Shaping a minibinder against a MIP18 family-like domain

A tryptophan stands out from a helix of the target, a MIP18 family-like domain-containing protein, with charged residues farther along that helix and proline-bearing loops nearby. The structures and binding outcomes described here were all estimated by computation, and none was measured.

Target sequence: MTKRQVEAVLRGVMDPELGVNIVDLGLIYKIEINEQETMSKVRIVMTLTTPGCPLGGWFVDKVTEAVAEGLKLDKSQVTVEISFDPPWNQELMSEEAKAQLGF

Starting 89-residue minibinder: SRYWRYYRRLKRLFDRLKRKYPGRYAMYLDHVLDVFEYMIKKAERGEYDRREVERIYRHFERKAKRIKNPEVREGVYQMLDYVEELFLN

Co-folded model of the target and the binder:
């Protein structure tokens, strides 16, 4: 299992208001893969575009489910954390996302 | 359970609305239903958080007021009524 494979799954997760996937929005801060002989674990650190967003818990669940399903992992192998350090800003978006949103 | 009966009622309504209003409205209704399902799953796992549910409620209430299509707006209000009945009373 590779970081690129995890990113590919995450590109399938959309921000429902902006219509852009969470990788291109620059919401993914860290992907850590801990490969062990019998079980791999994936840790994802992500942010939200606004600190007051009430859907943080929903996003954690959506990302956990997407990664577990996409990589055929048990949910206990996937940890998703929300961090606002550093705070998200528009410069974290990909060039494609900036162009799509008229930036 | 009572939660999943409400979920199925909401899903039937949203499926009708999505057939009538495809595109952006249909995607939004899918999102609304997904968040409703999330709240049900949290409650079933014993992870219910009233403050989180109240914030979600206000979020969708504010968004619904901006929906110009009256049938889609009423569909979101139906979800809000179910949230209140199931989680906020």
């Amino acid at each position: 299992m590779t970081k690129r494979q995890v990113e590919a799954v995450l590109r399938g997760v959309m921000d429902p208001e902006l219509g852009v996937n969470i990788v291109d929005l620059g919401l993914i801060y860290k992907i850590e893969i801990n490969e062990q002989e019998t079980m791999s674990k994936v840790r994802i650190v992500m942010t939200l575009t606004t600190p007051g967003c009430p859907l943080g818990g929903w996003f954690v669940d959506k990302v956990t489910e997407a990664v577990a399903e996409g990589l055929k992992l048990d949910k206990s192998q996937v940890t998703v954390e929300i961090s606002f350090d550093p705070p998200w800003n528009q410069e974290l978006m990909s060039e494609e996302a900036k162009a799509q949103l008229g930036f | 359970s009572r939660y999943w009966r409400y979920y199925r009622r909401l899903k039937r309504l949203f499926d009708r609305l999505k057939r009538k209003y495809p595109g952006r409205y249909a995607m939004y209704l899918d999102h609304v239903l997904d968040v409703f399902e999330y709240m049900i799953k949290k409650a079933e796992r014993g992870e219910y958080d009233r403050r989180e549910v109240e914030r979600i409620y206000r979020h969708f209430e504010r968004k619904a007021k901006r929906i110009k299509n009256p049938e889609v707006r009423e569909g979101v209000y139906q979800m809000l009524d179910y949230v209140e009945e199931l989680f906020l009373n």

From the binder's second helix, His31, Val35 and Tyr38 gathered around that tryptophan, Trp58, while Asp34 and Arg45 formed salt bridges with target Lys62 and Asp61, respectively. From its third helix, Ile56 and His59 met the target's Pro54–Leu55 loop, and Lys63 paired with target Glu17.

Asp34Trp + Ile56Met was evaluated on this binder, and the prediction was strongly unfavorable. Asp34 had paired with target Lys62, and Ile56 had rested on target Leu55. The mutant could not be placed reliably on the target, so its contacts were unknown, though replacing a small charged group with an indole was a plausible cost.

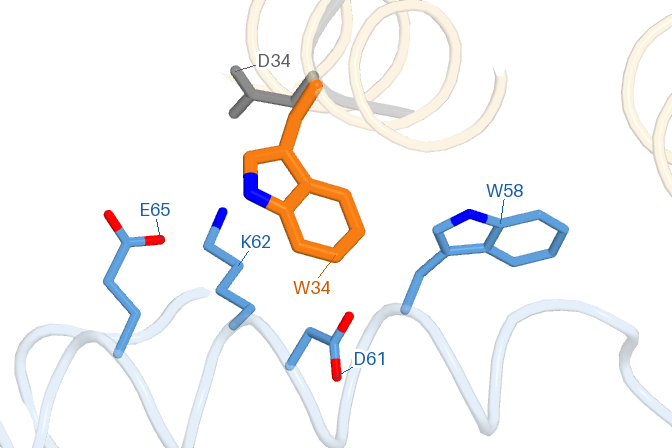
Asp34Trp, with the old side chain in gray, the new one in orange, and target Trp58, Asp61, Lys62 and Glu65 in blue. These views use one predicted model apiece and draw its polar contacts as dashes; a bond that most other predictions lack is treated as absent in the text.

With Tyr38His + Phe60Trp, the starting binder was predicted to bind far less strongly. Tyr38 had covered target Gly57, Trp58 and Asp61, whereas Phe60 only grazed target Leu55. No dependable complex emerged to show whether shrinking one ring or enlarging the other mattered more.

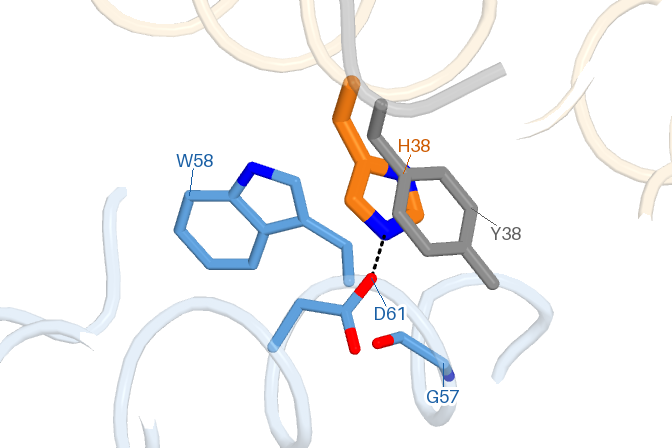
Tyr38His beside target Gly57, Trp58 and Asp61.

Val35Met + Ile56Gly appeared highly detrimental to predicted binding. Both original residues had leaned on target Leu55, with Val35 also touching Trp58, and the mutant's placement was uncertain. Methionine may have crowded that patch, while glycine removed a hydrophobic side chain and could have loosened the helix.

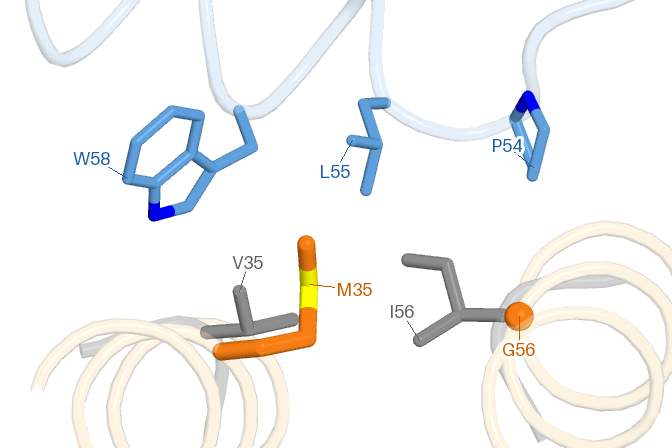
Val35Met + Ile56Gly with target Pro54, Leu55 and Trp58.

For His31Phe + Glu37Lys, the computed verdict was favorable. His31 had touched target Pro16 and Trp58; phenylalanine kept both and reached Glu17 and Leu55 as well, although binder Lys63 lost its salt bridge to target Glu17. Position 37 made no steady contact in either form, so the likelier explanation was a less polar ring suiting a largely hydrophobic patch. Both mutations were kept in what became the best design so far.

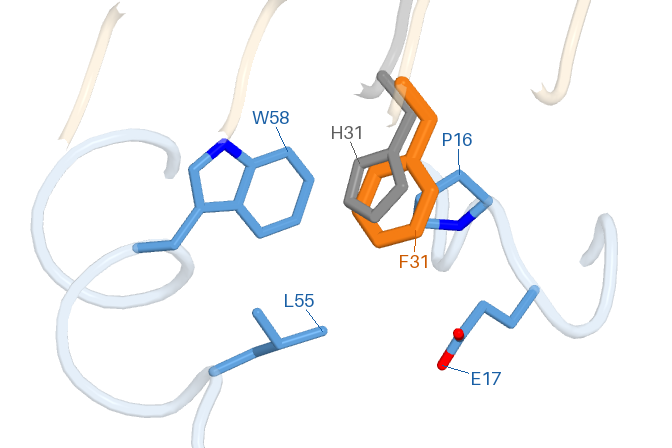
His31Phe among target Pro16, Glu17, Leu55 and Trp58.

Adding Asp34Met + Glu52Ser to that design was expected to make it bind much less strongly. Asp34 had been hydrogen bonded to target Trp58 as well as paired with Lys62, polar roles that methionine would fill poorly. Binder Glu52 had only brushed target Gly57. That pointed toward position 34, but there was no trustworthy model of the mutant complex to confirm it.

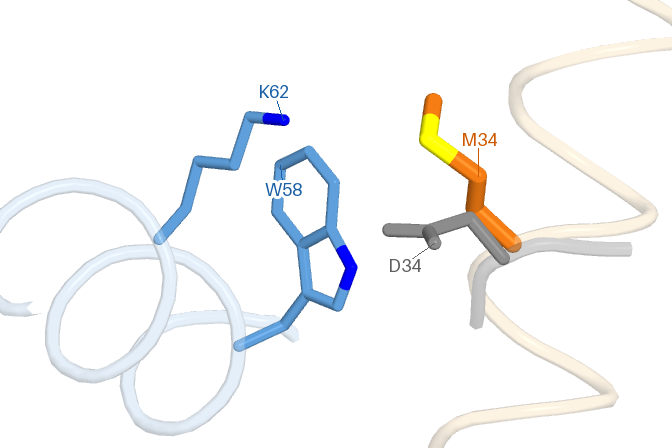
Asp34Met near target Trp58 and Lys62.

Phe31Val + Asp34Trp looked very damaging to modelled binding. Valine no longer reached target Glu17, and tryptophan gave up the Lys62 salt bridge to lie against target Gly57 and Trp58 and hydrogen bond to Asp61. The binder shifted, bringing its Met27 and Tyr28 onto the target but lifting Val35 off target Leu55 and Trp58. Contacts at the edge apparently could not repay losses at the center.

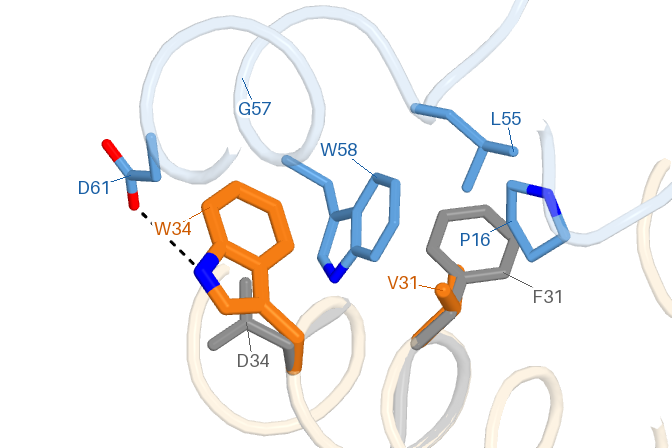
Phe31Val + Asp34Trp, with the old binder laid onto the new pose, beside target Pro16, Leu55, Trp58 and Asp61.

When Phe31Leu + Glu52Ile was assessed, the prediction was unfavorable. Leucine held on to target Pro16 and Trp58 but lost Glu17 and Leu55, while Ile52 merely skimmed target Pro54. Hydrophobicity alone seemed insufficient at position 31, where the broad, flat ring had covered more surface.

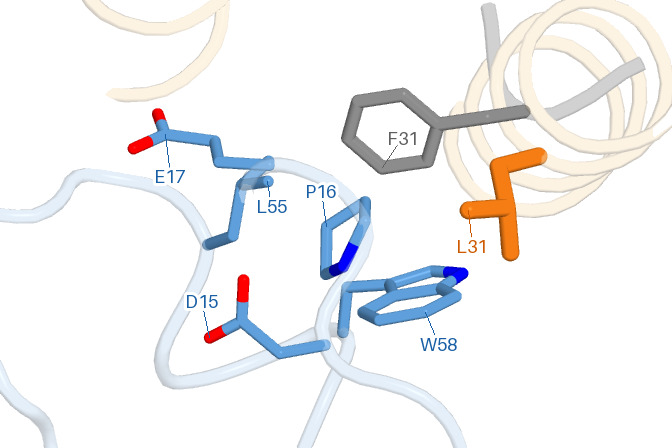
Phe31Leu with target Pro16, Glu17, Leu55 and Trp58.

Carrying Tyr28Arg + His59Phe, the binder was predicted to bind about as strongly as the best design so far. Phe59 stayed on target Pro54 and exchanged histidine's hydrogen bond to Glu17 for contact with Leu55. Target Glu17 regained binder Lys63 but lost Phe31, and position 28 had no steady partner before or after. The exchanges seemed to cancel, and neither mutation was kept.

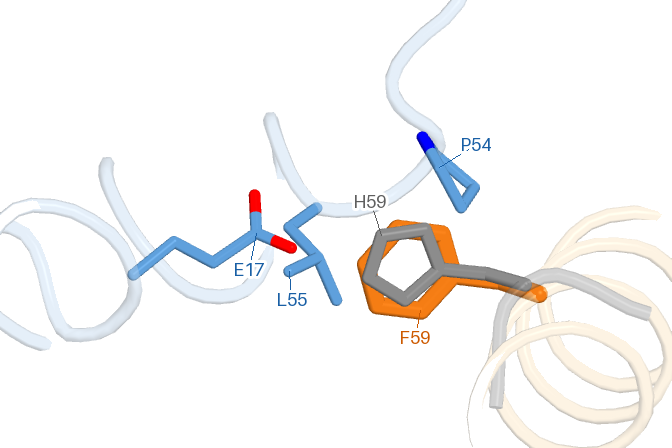
His59Phe alongside target Glu17, Pro54 and Leu55.

Ala43Val + Arg66Lys appeared beneficial to predicted binding. Neither position had a steady contact with the target before or after, so the contacts did not explain the gain. An effect on the binder's own helices was possible. The pair was carried forward into the new best design so far.

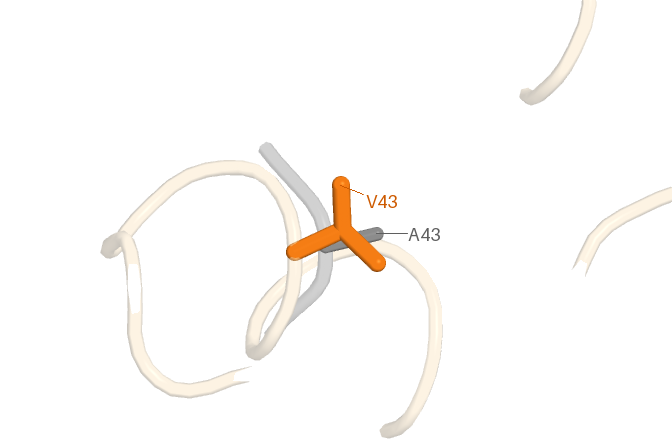
Ala43Val, with no target residue close enough to be drawn.

The computed call on Tyr38Gln + Glu52Leu was unfavorable. Glutamine retained target Trp58 but let go of Gly57 and Asp61, and binder Arg45 lost its bridge to Asp61 too. Leu52 and Arg55 of the binder settled against target Pro54, which apparently did not make up for the thinner coverage of the target helix.

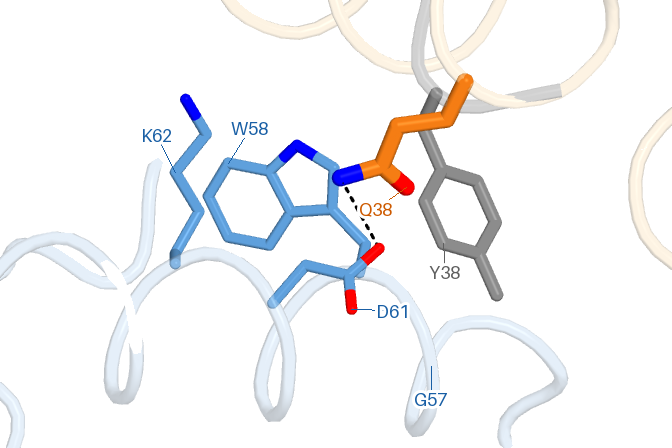
Tyr38Gln facing target Gly57, Trp58, Asp61 and Lys62.

After Asp34Ser + Arg55Gln, the binder was expected to hold the target about as well as before. Serine preserved the hydrogen bond to target Trp58 without the salt bridge to Lys62, and binder position 55 only grazed target Pro54 either way. Set beside the tryptophan and methionine mutants, this suggested that being small and polar mattered more than charge at position 34. The pair was not retained.

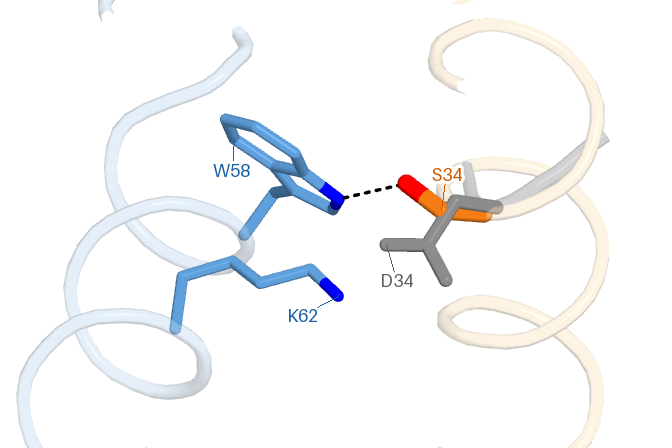
Asp34Ser next to target Trp58 and Lys62.

Tyr38Ala + Glu52Tyr appeared severely detrimental to computed binding. Alanine kept none of the ring's steady contacts; binder Val35 also came off target Trp58, and Arg45 parted from target Asp61. Tyr52 gained a hold on target Pro54, but the wider losses suggested that Tyr38 had helped seat its neighbors.

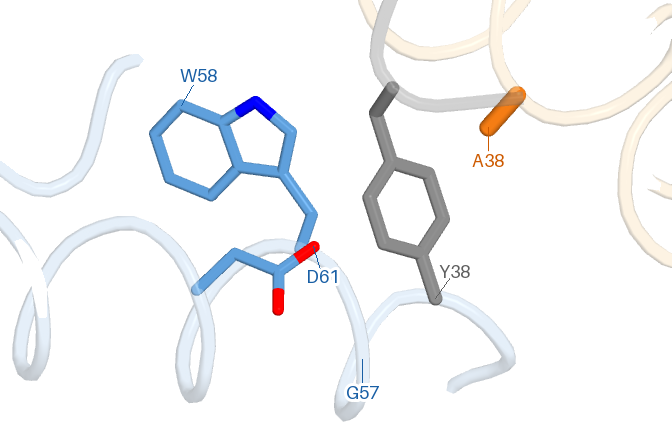
Tyr38Ala opposite target Gly57, Trp58 and Asp61.

Phe31Leu + Arg45His was evaluated next, and its predicted effect was unfavorable. Leucine kept target Leu55 this time but again missed Glu17. Histidine, shorter than arginine and mostly uncharged, made no bridge to target Asp61. Either loss could have outweighed the new contacts made by binder Met27, Phe60 and Lys63.

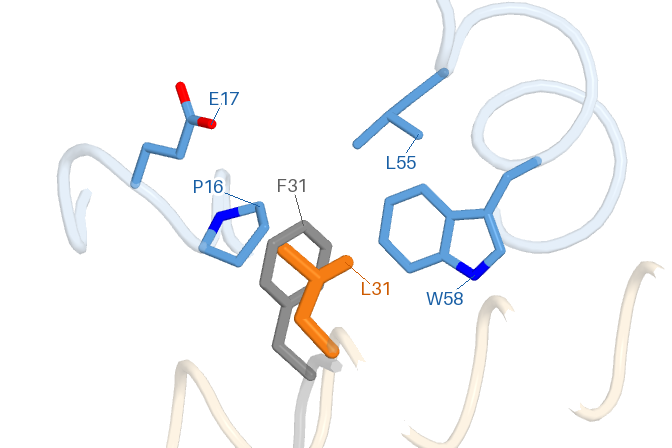
Phe31Leu amid target Pro16, Glu17, Leu55 and Trp58.

With Glu52Phe + Phe60Ile, modelled binding became far weaker. Both positions had been marginal: now Phe52 just brushed target Pro54, and Ile60 lost its predecessor's faint touch on target Leu55. Yet binder Tyr38 and Arg45 both disengaged from target Asp61. The damage may have been indirect, through altered packing of the binder's helices.

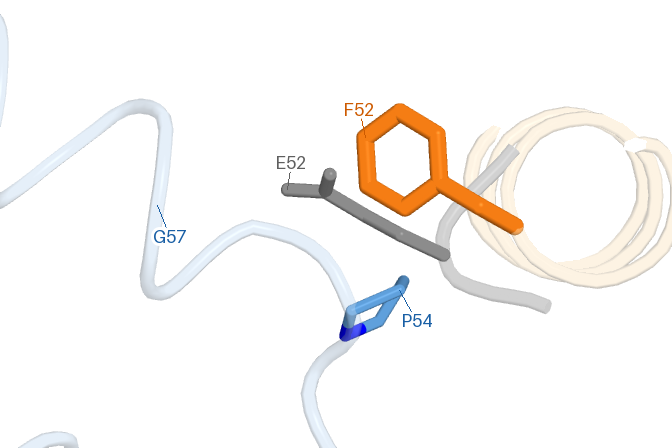
Glu52Phe near target Pro54 and Gly57.

Arg45Gln + Ile56Tyr looked strongly detrimental to predicted binding. Where isoleucine had made only light contact, tyrosine pressed against target Pro54, Leu55 and Trp58 and hydrogen bonded to the target backbone. However, binder Val35 lost target Leu55, and glutamine abandoned the bridge to target Asp61. The large ring may have intruded on existing packing, though its effect could not be separated from the lost charge.

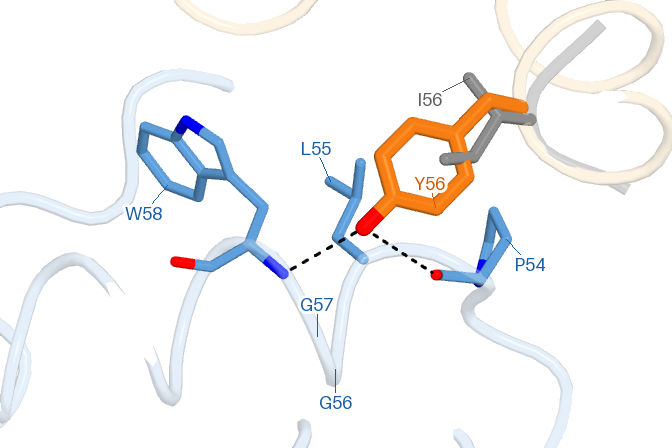
Ile56Tyr beside the target stretch from Pro54 to Trp58.

For Tyr38His + Lys63Phe, the computed verdict was strongly unfavorable. His38 touched target Trp58 and hydrogen bonded to Asp61, but no longer covered Gly57. Phe63 lay against target Glu17, which lysine had only grazed. A hydrogen bond was perhaps a poor substitute for tyrosine's reach, and a nonpolar ring a poor neighbor for a carboxylate.

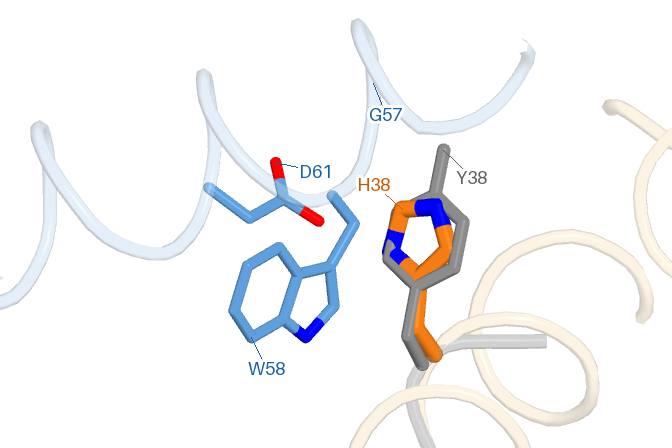
Tyr38His with target Gly57, Trp58 and Asp61.

Given Tyr28Leu + Val53Thr, the binder was predicted to bind more strongly than the best design so far. Tyr28 had brushed target Glu17, and neither new side chain made a steady contact. Elsewhere, binder Met27 met target Pro16, Lys41 paired with target Glu65, and Lys63 lay against target Glu17. The benefit seemed to come indirectly, perhaps from a slight resettling, and both mutations were kept.

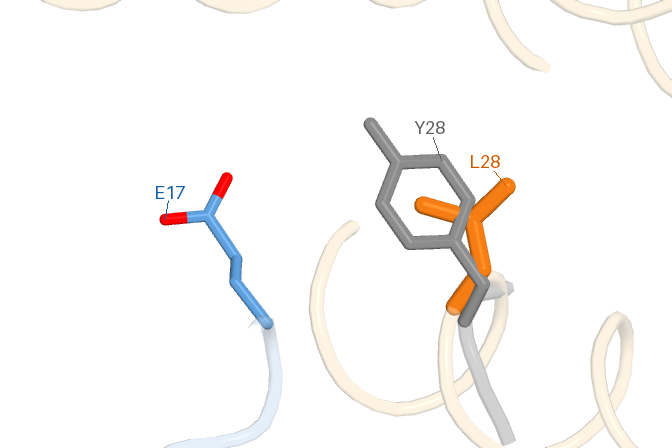
Tyr28Leu near target Glu17.

That mutant was the best design overall, combining His31Phe + Glu37Lys, Ala43Val + Arg66Lys and Tyr28Leu + Val53Thr. Its interface was modelled with confidence, and it was predicted to bind far better than the starting design.

Final sequence: SRYWRYYRRLKRLFDRLKRKYPGRYAMLLDFVLDVFKYMIKKVERGEYDRRETERIYRHFERKAKKIKNPEVREGVYQMLDYVEELFLN

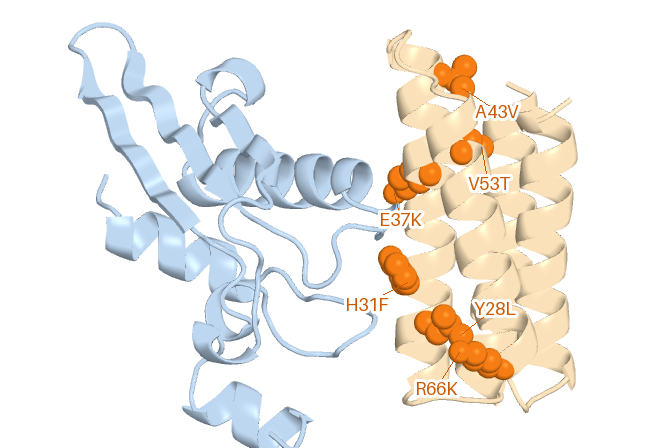
The whole final complex, with the target in pale blue, the binder in pale orange, and side chains that differ from the start as orange spheres.

The predictions favored a binder whose second helix closely covered target Trp58 and its neighbors. That meant phenylalanine at position 31 to span target Pro16, Glu17, Leu55 and Trp58, a compact valine at 35, and tyrosine at 38 across target Gly57, Trp58 and Asp61. Position 34 suited a small hydrogen-bonding residue, aspartate or serine. Arginine at 45 supplied a bridge to target Asp61, and every mutant modelled without that bridge fared worse.

Around this core, the best design set lysines 41 and 63 against target Glu65 and Glu17, Met27 against target Pro16, and its Arg55, Ile56 and His59 around target Pro54. Because mutations came in pairs, preferences at single positions remained inferences, and some gains arose from residues with no steady target contact. The predictions argued against smaller side chains at 31 or 38, bulky ones at 34, and glycine or larger residues at 56, and against adding hydrophobic contacts at the rim, as at 52, at the expense of the hold on target Trp58 and Asp61.